# Minibinder mutations against an archaeal DUF167 domain-containing protein

Target sequence: MKIKVVVKAGAKENAVERIGEGEFFVRLKESARKGKANQALIKLLSKYFGKQVKIVSGLRSRYKTVEII

Starting binder: SEAAIEAELSSIFLQLVAIIEKGAFVFRDVLNGKGEMVPVAFIADPSAPGVERDRDEVNRLLRRYRSLEKELRAIRAAQ

Modelled complex:
Amino acid sequence: MKIKVVVKAGAKENAVERIGEGEFFVRLKESARKGKANQALIKLLSKYFGKQVKIVSGLRSRYKTVEII
Amino acid sequence: SEAAIEAELSSIFLQLVAIIEKGAFVFRDVLNGKGEMVPVAFIADPSAPGVERDRDEVNRLLRRYRSLEKELRAIRAAQ
């Protein structure tokens, strides 16, 4: 299953907020520095969905496509 | 048409992203009058300029997005 995610890095708190059936707004405490935000995103979404996830596009973009496995 | 709906969905999503990135809002699922849990934007920073108008615009876009998703699903199911 693929979802669209908009990420705001450097937030005060981690949060996952649904904005559509397959669309989510994610706040991350991690900075926008390459790699750190992506790792934090995967961890947070895996916990939220209770499943493994991977970023399938938008690795360097705050607008990403994520696959739930 | 199916293609026109898909184009409007993409356009609305980009508009939502632009407003949401301002960071003035939080989203929560709310039970509507039809018994559906739908996402609604609430003001997180009441001091942001134009925040009430932006909240109303985000919520209008969310409702339009959901309506188009339903229409697209119905078109595809009829095929």

All structures and binding effects described here are computed predictions, not measurements.

## Design 1: V17L+V26W

I can only afford variants that improve binding. Does V17L+V26W qualify?

Prediction: It doesn't; computed binding goes down. In the starting binder, V17 in helix 1 rests on target V6, while V26 in strand 1 grazes target E17 and R27. The variant cannot be placed reliably, so contacts cannot explain the loss. The start remains the running best.

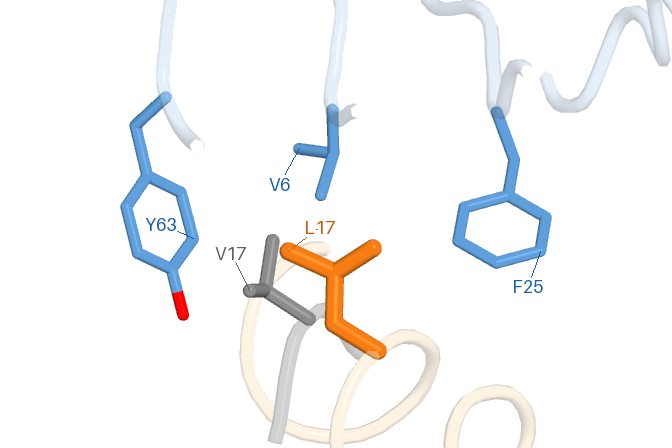
V17L, with the old side chain gray, the new one orange, and target V6, F25 and Y63 blue. Only one of the repeated predictions is pictured each time, with dashes for its possible hydrogen bonds; the text counts only contacts that most of the models share.

## Design 2: F13V

Does F13V gain or lose affinity compared with the running best?

Prediction: It loses modelled affinity and is dropped. Binder F13, in helix 1, lies against target V6 and E23. Valine may be too short to fill that space, though the variant gives no dependable structure to check.

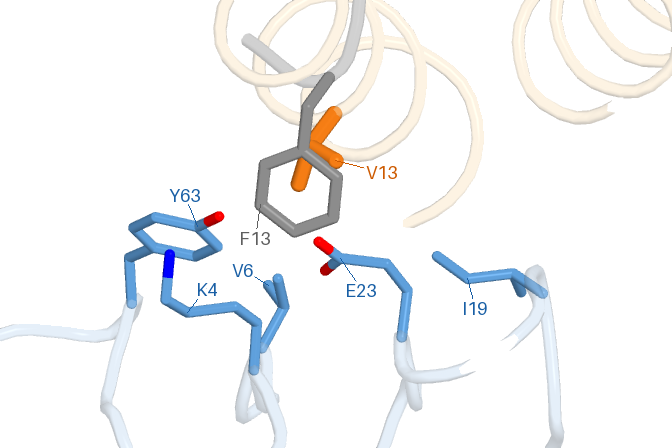
F13V beside target K4, V6, I19, E23 and Y63.

## Design 3: Y65H

Is Y65H predicted to bind more strongly?

Prediction: Yes, it is expected to, and it becomes the running best. In binder helix 2, both tyrosine and histidine press against target E23 and hydrogen-bond to it. These unchanged contacts leave the gain unexplained, although the smaller ring may fit more easily.

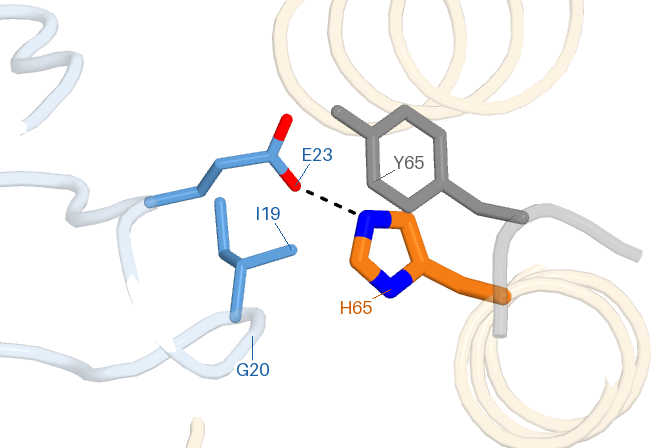
Y65H beside target I19, G20 and E23.

## Design 4: F27V

If only improved binding will do, does F27V qualify?

Prediction: It does; computed binding rises sharply, and the mutation is kept. This strand 1 position retains its backbone hydrogen bond to target E17 and its packing on I19, but stops leaning on E17. Valine favors strands and may suit this pairing better than a bulky ring.

Elsewhere, binder F13 trades target K4 for F24, binder V17 reaches target F25, and binder I20 gains a backbone hydrogen bond to target R27. Binder P39 leaves target I19.

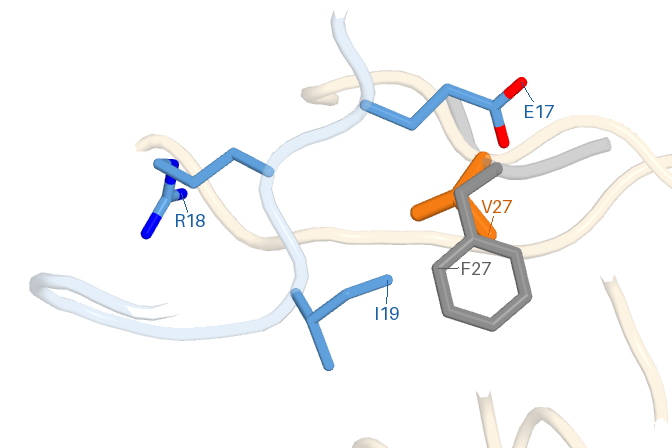
F27V beside target E17, R18 and I19.

## Design 5: V17I+E69N

Does affinity rise or fall with V17I+E69N?

Prediction: Modelled affinity falls steeply, and neither mutation is kept. Binder I17 still touches target V6 and F25. In helix 2, binder E69 lies against target G20 and E21 and hydrogen-bonds to the latter's backbone, whereas N69 makes no lasting contact. That loss may outweigh relief from repulsion by target E23, but neither mutation is tested alone.

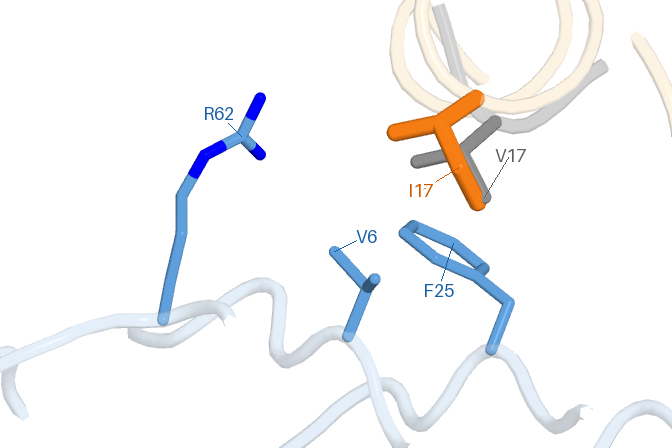
V17I beside target V6, F25 and R62.

## Design 6: H65N

Should H65N bind the target more tightly?

Prediction: No, it is expected to bind more weakly, so H65 stays. Binder H65 hydrogen-bonds to target E23, while asparagine only brushes target I19, G20 and E23. It is polar, but probably lacks the reach.

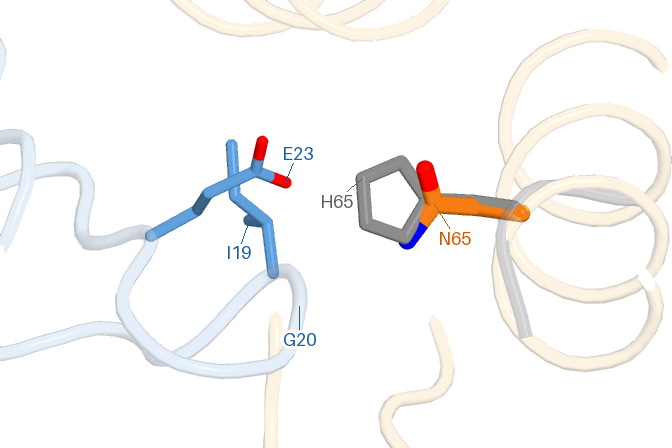
H65N beside target I19, G20 and E23.

## Design 7: F13R

My budget covers only gains in binding. Does F13R make the cut?

Prediction: It doesn't; computed binding drops. Binder F13 covers target V6, I19, E23 and F24. Arginine keeps target V6 and forms a salt bridge with E23, but loses I19 and F24 and lies against positively charged K4. The salt bridge apparently cannot make up for the repulsion and lost packing.

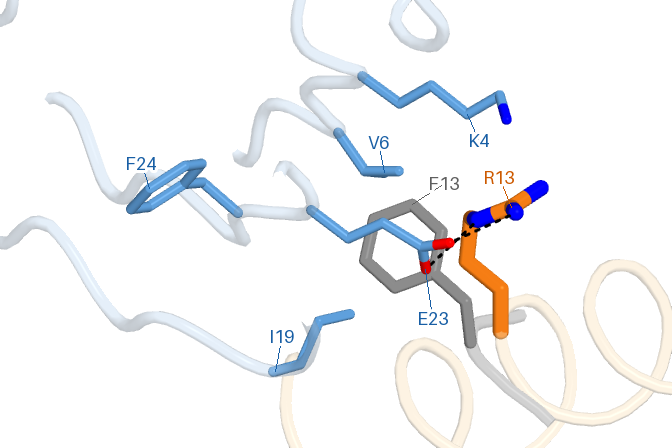
F13R beside target K4, V6, I19, E23 and F24.

## Design 8: R73K

Does R73K gain or lose affinity?

Prediction: Neither; modelled affinity is about the same, and R73 stays. Both side chains form a salt bridge from binder helix 2 to target E21, suggesting that either positive group serves.

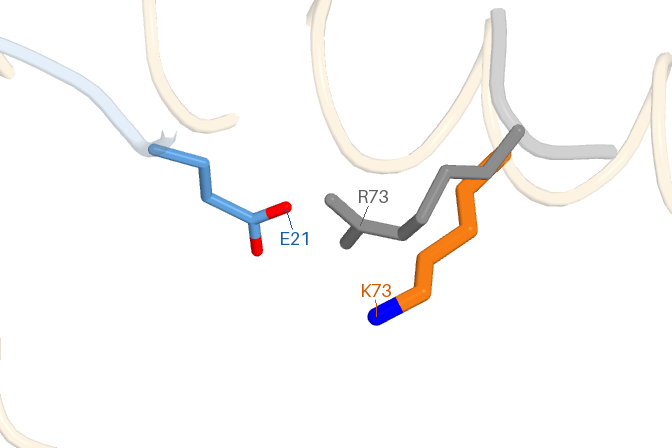
R73K beside target E21.

## Design 9: L16F

Is stronger binding predicted for L16F?

Prediction: No, much weaker binding is expected, and the mutation is dropped. Binder L16, in helix 1, only skims target I19. Phenylalanine settles against it, but binder V27 loses both its contact with target I19 and its backbone hydrogen bond to target E17. The ring seems to crowd out the binder's own strand.

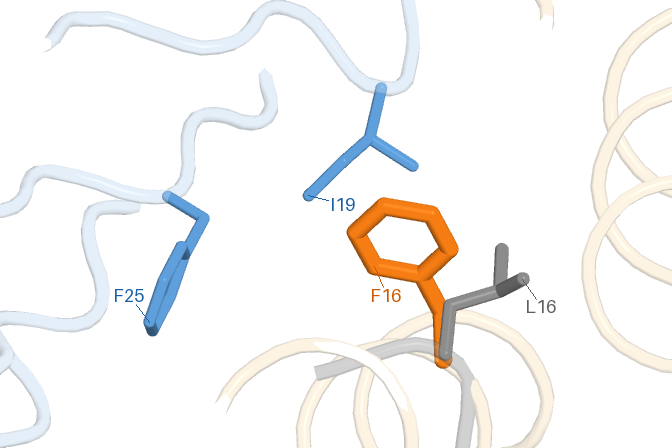
L16F beside target I19 and F25.

## Design 10: M37W

With funds only for improved binding, does M37W qualify?

Prediction: It doesn't; computed binding is flat, so M37 stays. This position in binder strand 2 makes a backbone hydrogen bond to target R18 with either residue, which may be why the side chain matters little.

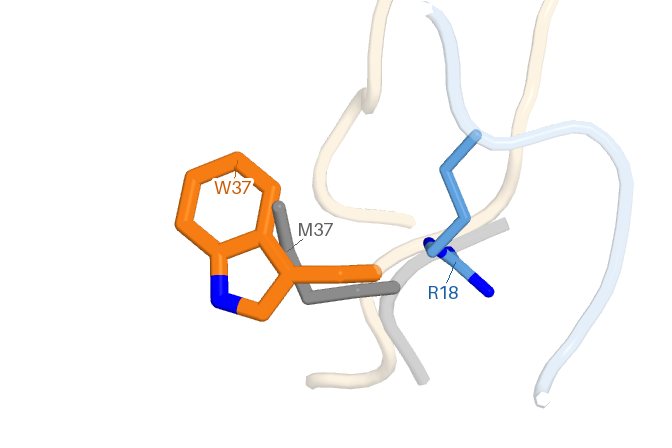
M37W beside target R18.

## Design 11: L16V+I20L

Does L16V+I20L gain or lose affinity against the running best?

Prediction: It gains modelled affinity, and both mutations carry forward. In helix 1, binder V16 now rests on target I19, which leucine hardly reaches. Binder L20, like isoleucine, touches target F25 and makes a backbone hydrogen bond to target R27. A snugger fit at target I19 is plausible, but the credit cannot be divided.

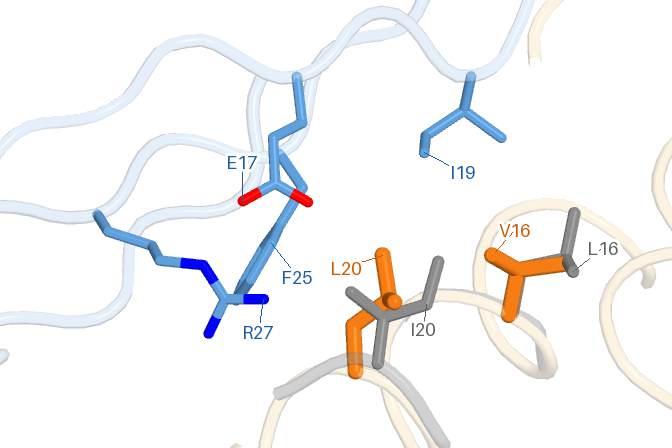
L16V+I20L beside target E17, I19, F25 and R27.

## Design 12: L20S+V26A

Is L20S+V26A expected to bind more strongly?

Prediction: No, computed binding is comparable, and the running best stands. Binder S20 preserves the contact with target F25 and the backbone bond to target R27. Binder A26, like valine, only grazes the target. Neither position seems to need bulk, at least when they change together.

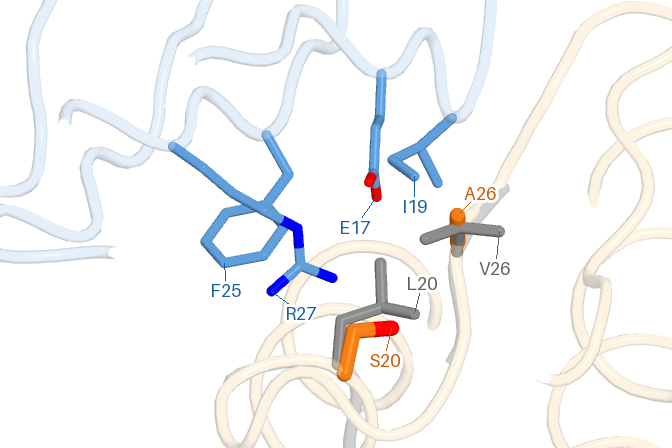
L20S+V26A beside target E17, I19, F25 and R27.

## Design 13: H65K

I can pay only for tighter binding. Does H65K qualify?

Prediction: It doesn't; computed binding declines. Lysine replaces the hydrogen bond to target E23 with a salt bridge. Meanwhile, binder F13 and V17 lose target F24 and F25 respectively, and both pick up target Y63. The long, flexible side chain may seat the binder less favorably than histidine does.

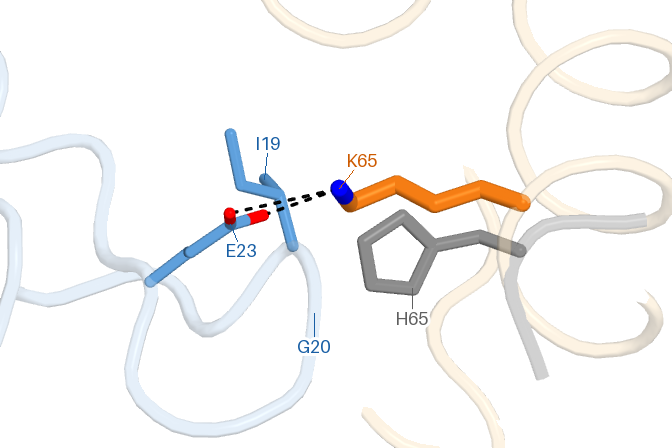
H65K beside target I19, G20 and E23.

## Design 14: F13H+V17W

Which way does affinity move with F13H+V17W?

Prediction: Modelled affinity drops greatly, and the pair is discarded. Binder F13 spans target K4, V6, I19, E23 and F24, while histidine retains only E23, adding a hydrogen bond to it. Binder W17 keeps target V6 but exchanges target F25 for I19 and Y63. Hydrogen bonds from binder S10 to target K4 and from binder L20 to target R27 also disappear. Polarity at 13, bulk at 17, or both could be responsible.

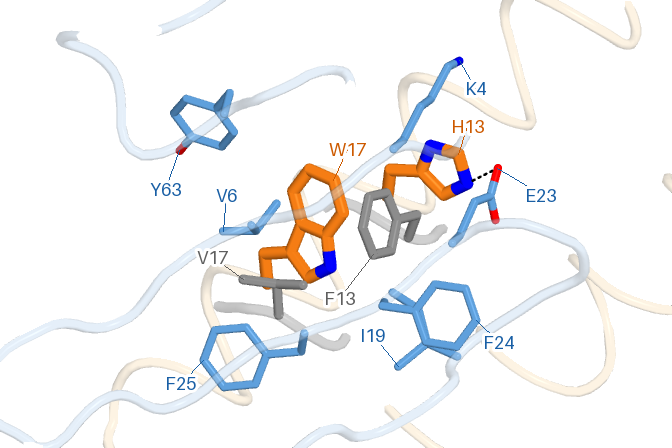
F13H+V17W beside target V6, I19, E23, F25 and Y63.

## Design 15: E21M

Is E21M predicted to hold the target more tightly?

Prediction: No, similar binding is expected, so the glutamate stays. In binder helix 1, methionine keeps the contact with target F25 and gives up the salt bridge to target R62. It gains packing and a backbone hydrogen bond with target K8, while binder L20 loses its bond to target R27. These changes may roughly cancel.

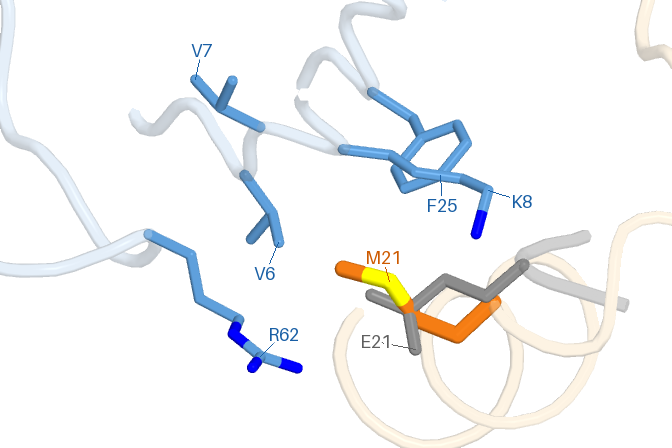
E21M beside target K8, F25 and R62.

## Design 16: L20Y+G23Y

On a budget reserved for improved binding, does L20Y+G23Y qualify?

Prediction: It doesn't; computed binding goes down. Binder Y20 adds target I19 to leucine's contacts, and binder Y23, replacing an unengaged loop glycine, makes a backbone hydrogen bond to target R27. However, binder F25 and V27 lose their backbone bonds to target R27 and E17 respectively. One or both tyrosines may be disturbing strand 1.

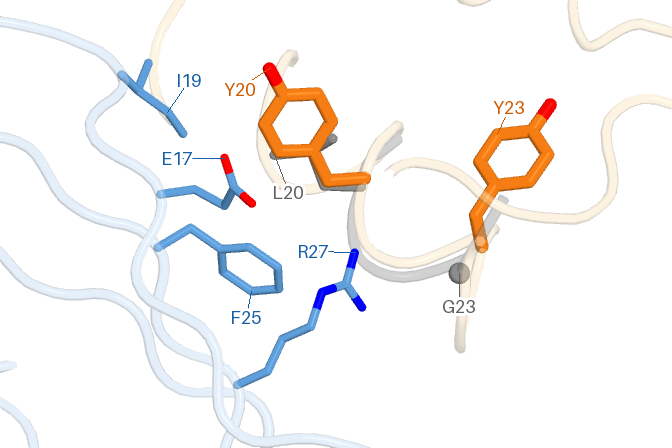
L20Y+G23Y beside target E17, I19, F25 and R27.

## Overall best: L16V+I20L+F27V+Y65H

Design 11 is the overall best, with predicted binding far better than the start's.

Final binder: SEAAIEAELSSIFLQVVAILEKGAFVVRDVLNGKGEMVPVAFIADPSAPGVERDRDEVNRLLRRHRSLEKELRAIRAAQ

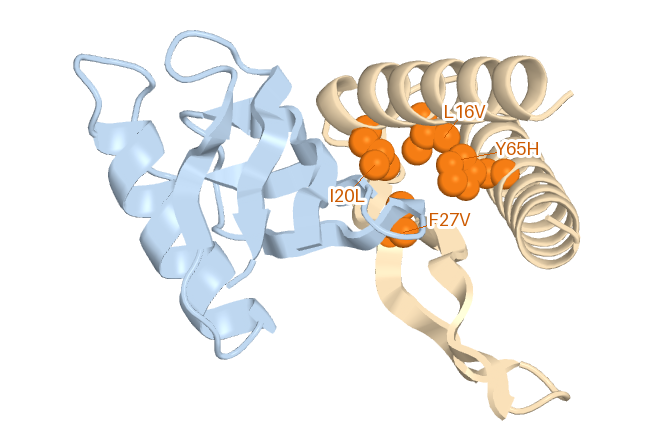
The final complex, with the target pale blue, the binder pale orange, and the L16V+I20L+F27V+Y65H side chains as orange spheres.

## What this target wants from a binder

The predictions favor a nonpolar helix face over target V6, I19 and F25. Binder position 13 does best with phenylalanine, and the best design surrounds it with compact valines at 16 and 17. Binder position 20 carries leucine, though serine is tolerated alongside V26A.

Backbone hydrogen bonds tie binder positions 25, 27 and 37 to target R27, E17 and R18 respectively. Valine is strongly favored over phenylalanine at binder position 27, while 37 accepts methionine or tryptophan.

Facing the acidic target residues E21 and E23, the predictions favor histidine at binder position 65 and accept arginine or lysine at 73. Binder E69 is probably worth keeping despite the like charges nearby.

They disfavor small or charged replacements for binder F13, phenylalanine at 16, and added bulk that disturbs the strand's backbone bonds. A new salt bridge or extra packing is not expected to help when it costs established contacts elsewhere.